The binder covered a mostly helical patch on a glutaredoxin from Flavobacteriia. One target helix supplied most of this surface, mixing small side chains with aromatic and polar ones, while a threonine-rich loop and the start of another helix lay alongside. The binder, a 70-residue miniprotein, met the patch with its first and third helices. All structures and outcomes here were computed, with no measured affinities to back them.

Target sequence: MKVVLYGKRGHAYSVAFKNYLKCTDVVFEYKDISIDEQASEHTKMLYGGALKVPTLFVNDKVYLTPTTDEFNSIIKELY

Starting binder: SNEPLTPEQKAAAREMLAQLRDLYRTVRDPGLRREIRAISRQARAATTRGQLLRTFEDHLRLLEKIAAAQ

Computed backbone of the complex, before any changes:
Amino acid sequence: MKVVLYGKRGHAYSVAFKNYLKCTDVVFEYKDISIDEQASEHTKMLYGGALKVPTLFVNDKVYLTPTTDEFNSIIKELY
Amino acid sequence: SNEPLTPEQKAAAREMLAQLRDLYRTVRDPGLRREIRAISRQARAATTRGQLLRTFEDHLRLLEKIAAAQ
């Protein structure tokens, strides 16, 4: 199981997602698209050129700017 | 969960409190300001992981409300 979260320093919602995950048992990688060039380019590909956050990856699945309800559902399915 | 907070989780709580303080400086709606204060009290009082998780969820939902109001 591989969980990756893309966020951006100064983007309140994406930072809040990161901190929420830190309170769970989920092991995840966090990438800040403002400093990670590969994650930034990947984000542009996912959003048609835009640098939107948050983006959550769970194995082969990609969740674009999930809402809090969608996020909770995704996390519950990991257990 | 009734597990005690780790240092990393305590640091995450402090980051949430800083964000709530910044929001309180800019948000004018009285109802939203009450929510900011309530979530801040909740975060300061949290001693277990379960309490903090519920607080982070409330914080996320508050941020959604603020975005929708703009």
């Amino acid at each position: 199981m591989k969980v990756v979260l893309y966020g951006k320093r100064g983007h309140a919602y994406s930072v809040a997602f990161k901190n929420y995950l830190k309170c769970t048992d989920v092991v995840f990688e966090y990438k800040d698209i403002s400093i990670d060039e590969q994650a930034s380019e990947h984000t542009k590909m996912l959003y048609g050129g835009a640098l939107k956050v948050p983006t959550l990856f769970v194995n082969d699945k990609v969740y674009l700017t999930p809402t809090t309800d969608e996020f909770n559902s995704i996390i519950k399915e990991l257990y | 969960s009734n597990e005690p907070l780790t240092p990393e989780q305590k640091a995450a709580a402090r980051e949430m409190l800083a964000q709530l303080r910044d929001l309180y400086r800019t948000v004018r709606d009285p109802g939203l300001r009450r929510e900011i204060r309530a979530i801040s009290r909740q975060a300061r009082a949290a001693t277990t992981r379960g309490q903090l998780l519920r607080t982070f969820e409330d914080h996320l939902r508050l941020l959604e409300k603020i975005a929708a109001a703009q």

At the start, binder Leu53, Phe56, Leu60 and Leu63 formed a nonpolar stripe along the target helix from Ala12 to Cys23. Each variant was built on the reference, meaning the best design up to that point, and compared with it. Swaps were carried forward only where stated.

## R49K

R49K, in the binder's third helix, came out about level with the reference in the prediction. Like the arginine, lysine lay against target Cys23 and formed a salt bridge with target Asp25, so one long, positive side chain apparently stood in for the other.

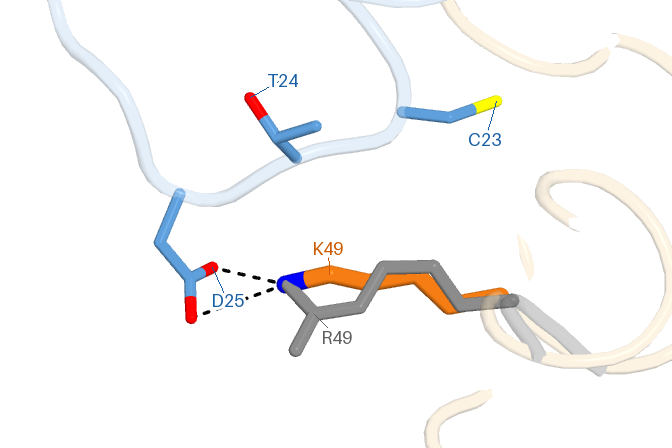
R49K, with the old side chain in gray, the new one in orange and target Cys23, Thr24 and Asp25 in blue. Throughout, dashed lines are the polar contacts of just the one model drawn; some don't hold up in repeat predictions, and the text doesn't count them.

## E64Y

E64Y was far inferior by the score. Near the end of the third helix, binder Glu64 had rested against target Tyr13 and Thr68, hydrogen bonding to both side chains and to the Thr68 backbone. Tyrosine only grazed these residues, which suggested that its rigid ring could not reproduce that polar fit.

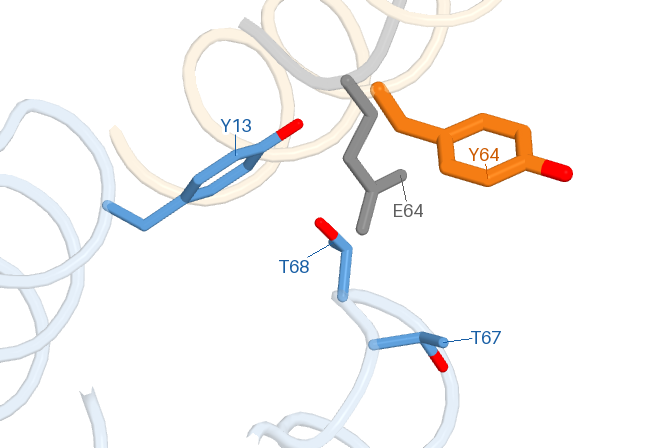
E64Y beside target Tyr13, Thr67 and Thr68.

## R49W

The R49W swap was expected to hurt badly. Binder Arg49 had touched target Cys23 and paired with Asp25, a charge pairing that tryptophan cannot offer. The variant could not be placed reliably on the target, so there were no new contacts to confirm a cause.

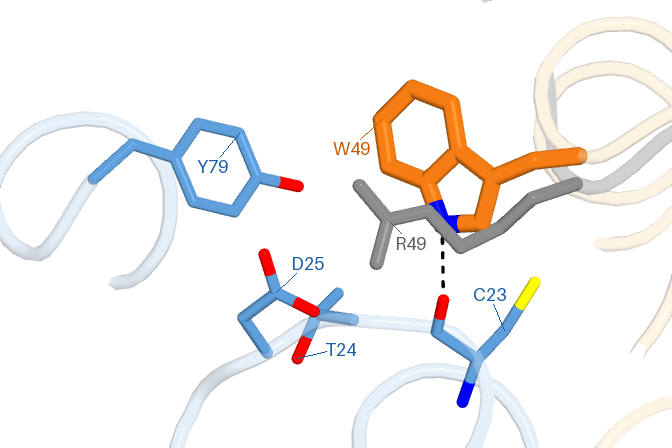
R49W with target Cys23, Thr24, Asp25 and Tyr79.

## E64I

With E64I, the design fell far behind in the prediction. Isoleucine still touched target Thr68, but its hydrocarbon side chain could make none of the glutamate's hydrogen bonds. Binder Leu60 also lost contact with target Tyr13, and binder Arg61 with target Thr68, which may have added to the cost.

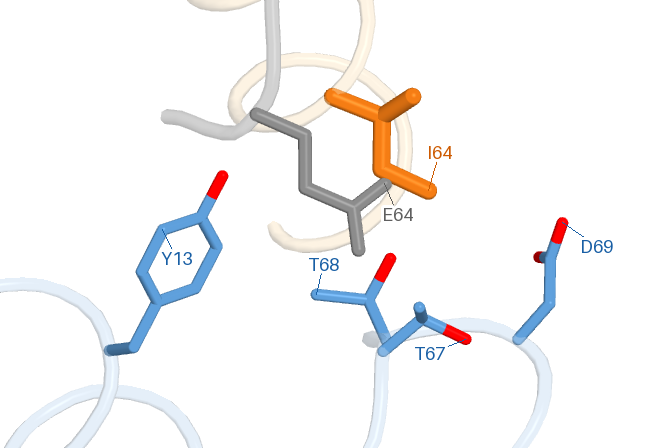
E64I near target Tyr13, Thr67, Thr68 and Asp69.

## Q9M

Q9M, in the first helix, came out ahead in the prediction and became part of the reference. Binder Gln9 had touched target Cys23 and hydrogen bonded to the backbone of Lys22. Methionine kept only the Cys23 contact, and binder Glu8 lost its salt bridge to target Lys22. A flexible nonpolar side chain may have suited the cysteine well enough to outweigh those losses.

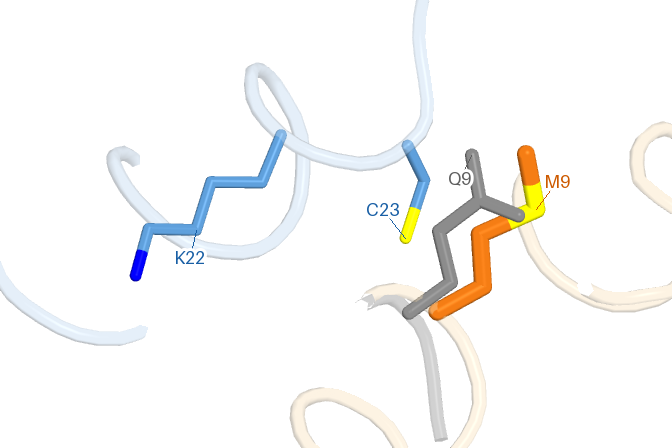
Q9M next to target Lys22 and Cys23.

## L63S

By the score, L63S was greatly inferior. Binder Leu63, on the third helix, had covered target Ala12 and Tyr13, whereas serine reached only Tyr13. The neighboring binder Glu64 also lost its hydrogen bond to that tyrosine. The small polar side chain probably left this end of the patch poorly covered.

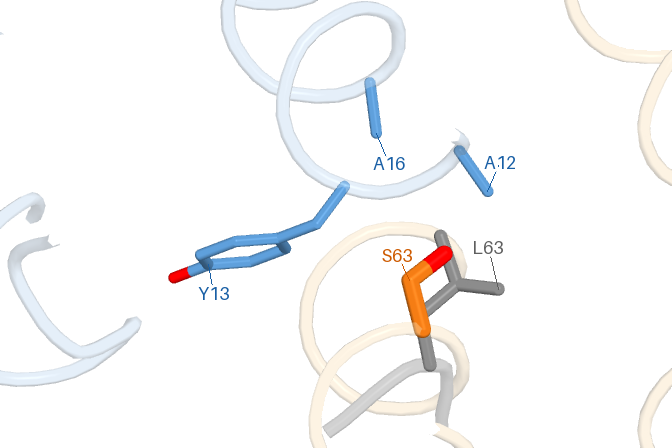
L63S facing target Ala12, Tyr13 and Ala16.

## S40T/H59F

The paired swaps S40T/H59F were expected to help, and both joined Q9M in the reference. Binder His59 had only brushed target Ala16, while phenylalanine settled against it, a plausible match of a nonpolar ring to a methyl group. Position 40, in the binder's second helix, had no lasting target contact before or after. Neither swap was tested alone, so the gain belonged to the pair.

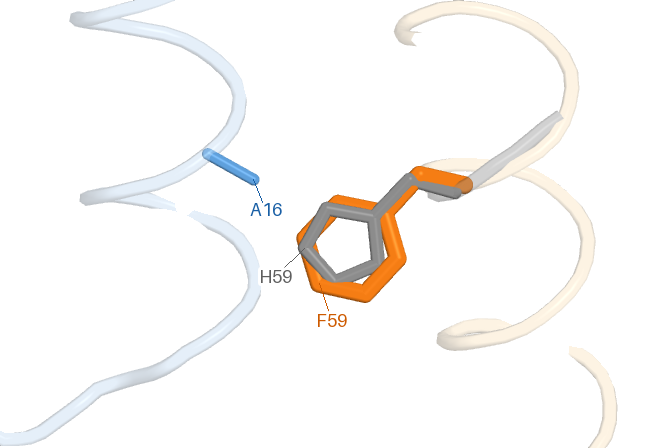
H59F opposite target Ala16.

## E64T

E64T came out behind in the prediction. Threonine hydrogen bonded to target Thr68 and, through its own backbone, to target Tyr13. It lacked the glutamate's close packing against both and its bond to the Thr68 backbone, perhaps because it was too short.

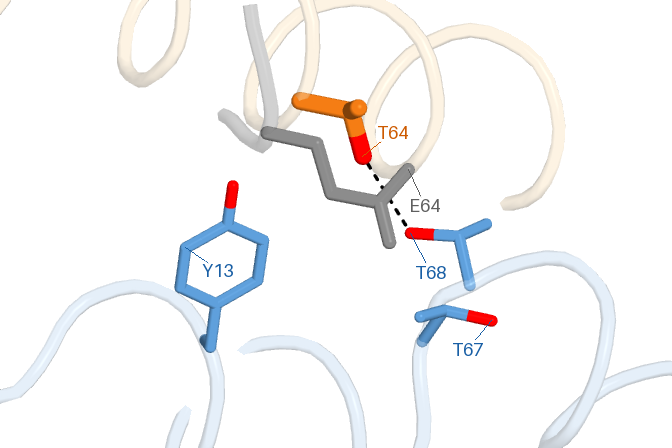
E64T with target Tyr13, Thr67 and Thr68.

## A12R

A12R, in the binder's first helix, was expected neither to help nor to hurt. Alanine had touched only target Asn19; arginine hydrogen bonded to it and extended to target Lys22 and Cys23. That gain may have been offset by repulsion from the positive lysine, and by binder Leu52 and Phe56 losing contact with target Cys23.

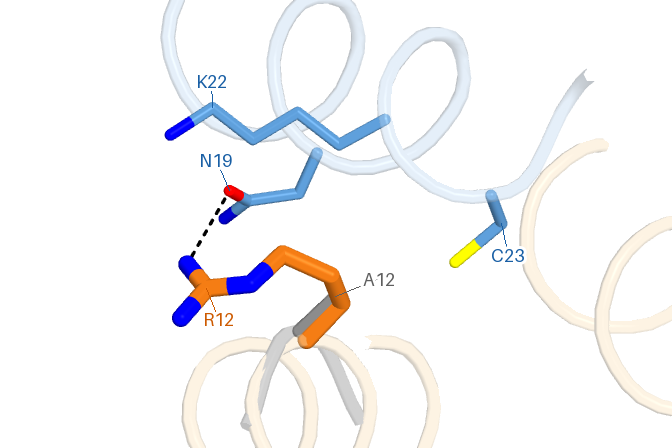
A12R alongside target Asn19, Lys22 and Cys23.

## E64R

The E64R variant was superior by the score and became the reference. Arginine left the glutamate's partner, target Thr68, and instead lay along target Tyr13 and Thr67, hydrogen bonding to Tyr13 and the backbone of Thr65. Its length and hydrogen-donating tip probably suited this loop. The gain came even though binder Arg49 lost its salt bridge to target Asp25.

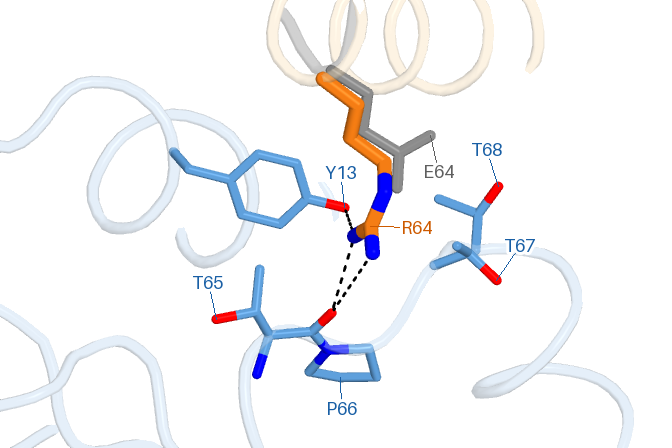
E64R with target Tyr13 and the stretch from Thr65 to Thr68.

## A12L

A12L left the design roughly level in the prediction. Leucine kept the alanine's contact with target Asn19 and added Lys22 and Cys23. Meanwhile binder Glu8 came away from target Lys22, and binder Met9 from target Cys23, so the larger side chain seemed mainly to take over its neighbors' work.

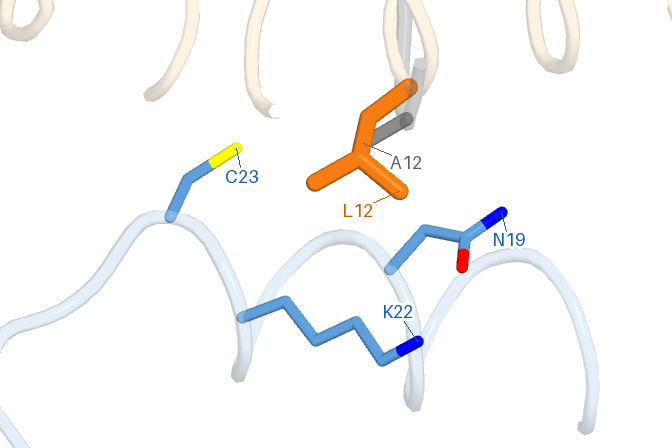
A12L beside target Asn19, Lys22 and Cys23.

## E8W

By the score, E8W made little difference. Binder Glu8, on the first helix, had leaned on target Lys22, and tryptophan hydrogen bonded to that residue's backbone instead. The large ring found no surface to settle on, and the exchange appeared even.

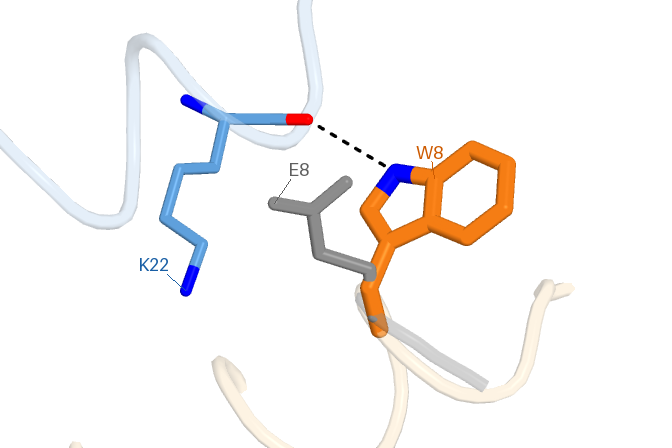
E8W next to target Lys22.

## R64I

R64I was expected to hurt. Isoleucine stayed against target Tyr13 but gave up the arginine's hydrogen bonds and its reach to target Thr65 and Thr67. As with E64I, a short, branched hydrocarbon seemed a poor substitute at this partly polar site.

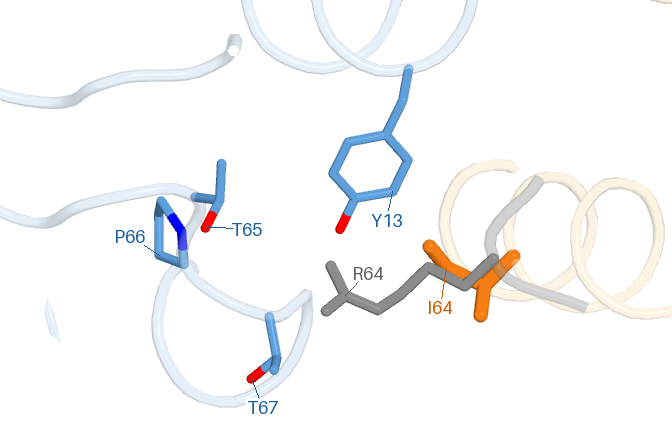
R64I near target Tyr13, Thr65, Pro66 and Thr67.

## E57L

E57L, in the third helix, finished behind the reference in the prediction. Binder Glu57 had rested on target Thr68, while leucine turned to target Tyr20 and Asn72. Binder Leu60 shifted from target Tyr20 toward Thr68 and Phe71, and binder Glu15 and Gln19 lost touch with target Val15. This rearrangement may have cost more than the new packing returned.

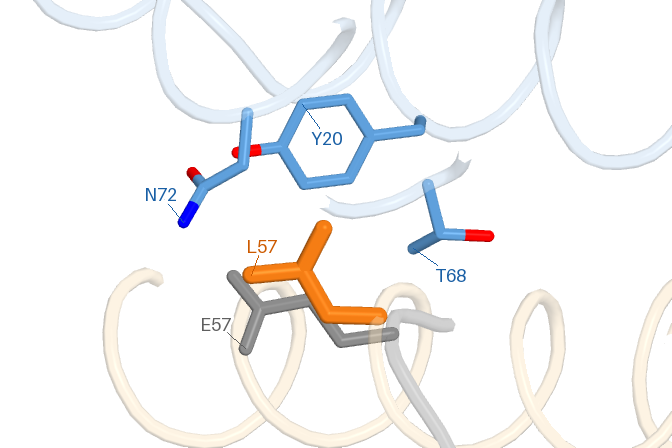
E57L among target Tyr20, Thr68 and Asn72.

## L63K

The prediction put L63K far behind. Binder Leu63 had sat against target Ala12 and Tyr13, and no dependable bound arrangement emerged for the lysine variant. Together with L63S, this suggested that the site disfavored polar side chains, whether short or long.

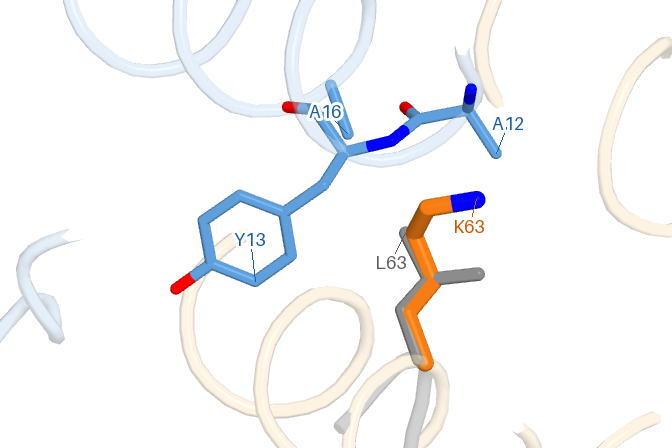
The L63K variant laid onto the earlier design's pose, with target Ala12, Tyr13 and Ala16.

## R64Q

R64Q was much inferior by the score. Glutamine still touched target Tyr13, but traded the arginine's bonds to Tyr13 and Thr65 for bonds to the side chain and backbone of target Thr68. Losing the loop may have mattered, although the contacts did not explain why this setback was larger than that of R64I.

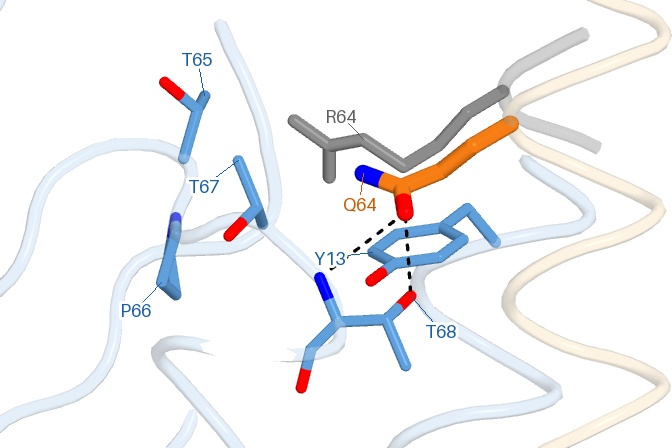
R64Q with target Tyr13 and residues Thr65 to Thr68.

## L60I

No real change was expected from L60I. In the middle of the binder's nonpolar stripe, isoleucine kept the leucine's contacts with target Tyr13, Ala16, Phe17 and Tyr20 and added Thr68. This largely aromatic surface seemed to accept either shape.

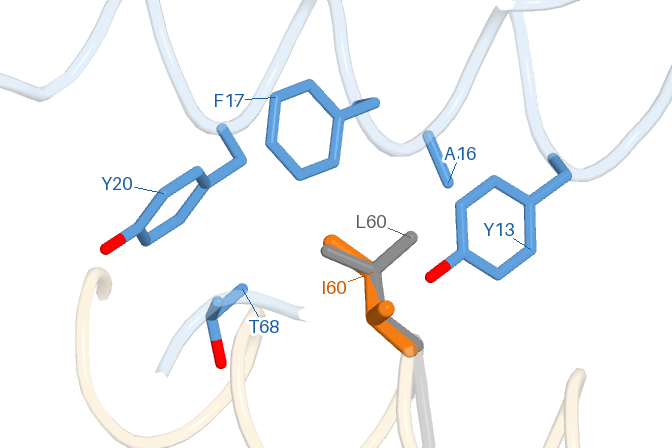
L60I against target Tyr13, Ala16, Phe17, Tyr20 and Thr68.

## A13L/T48I

The A13L/T48I variant was about equal to the reference by the score. Binder position 13 lay in the first helix and position 48 in a loop. Neither engaged the target consistently before or after the swaps, so the added nonpolar bulk presumably had nothing there to cover.

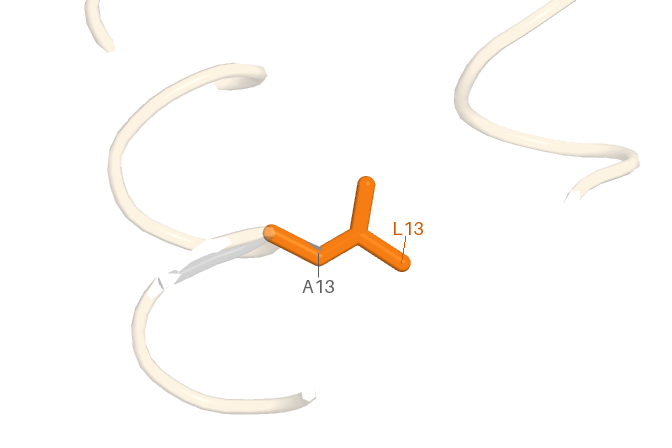
A13L, with no target residue near enough to be drawn.

## F56N

F56N was expected to hurt severely. Binder Phe56, on the third helix, had spread its ring across target Asn19, Tyr20 and Cys23. Asparagine touched target Ala16 and hydrogen bonded to its backbone and to Asn19, but no longer reached Tyr20 or Cys23. The new polar bonds apparently could not replace the broad nonpolar contact.

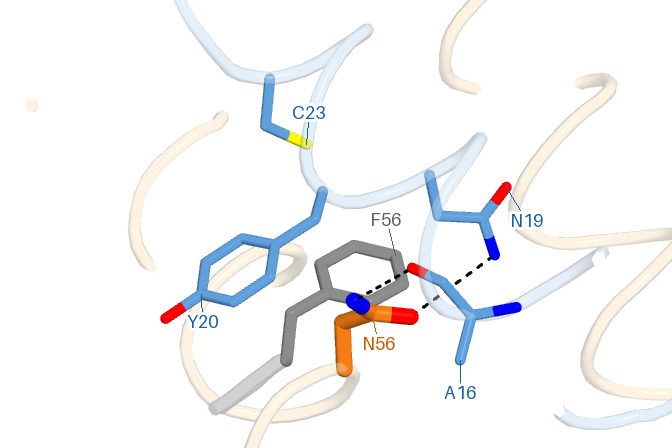
F56N facing target Ala16, Asn19, Tyr20 and Cys23.

## The best design and what the predictions favored

The best design carried Q9M/S40T/H59F/E64R and came out far ahead of the start in the prediction, with a confidently modelled interface.

Final binder: SNEPLTPEMKAAAREMLAQLRDLYRTVRDPGLRREIRAITRQARAATTRGQLLRTFEDFLRLLRKIAAAQ

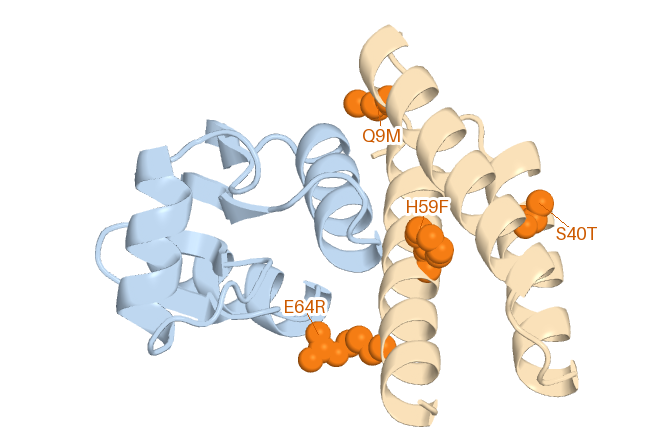
The whole final complex, with the target in pale blue, the binder in pale orange and the side chains that differ from the start as orange spheres.

The predictions favored a nonpolar face on the binder's third helix, laid along the target helix from Ala12 to Cys23. Binder Phe56 and Leu63 appeared central, as the polar replacements tried there were very costly. Binder position 60 took leucine or isoleucine, and Leu52 and Leu53 extended the face, though they were never varied. Binder Phe59, over target Ala16, was favored in combination with binder Thr40. On the first helix, methionine was preferred to glutamine at position 9, beside target Cys23.

At binder position 64 the predictions favored arginine, the only side chain tried that joined target Tyr13 to the loop at Thr65 and Thr67. Binder position 57 did better with glutamate than leucine. Position 49 accepted arginine or lysine, although its salt bridge to target Asp25 was absent from the best design.

Extra bulk at binder positions 8, 12, 13 and 48 brought no predicted benefit. The choices to avoid, by these predictions, were tryptophan at 49, leucine at 57, tyrosine, isoleucine, threonine or glutamine at 64, and polar side chains in place of Phe56 or Leu63, even where they offered new hydrogen bonds.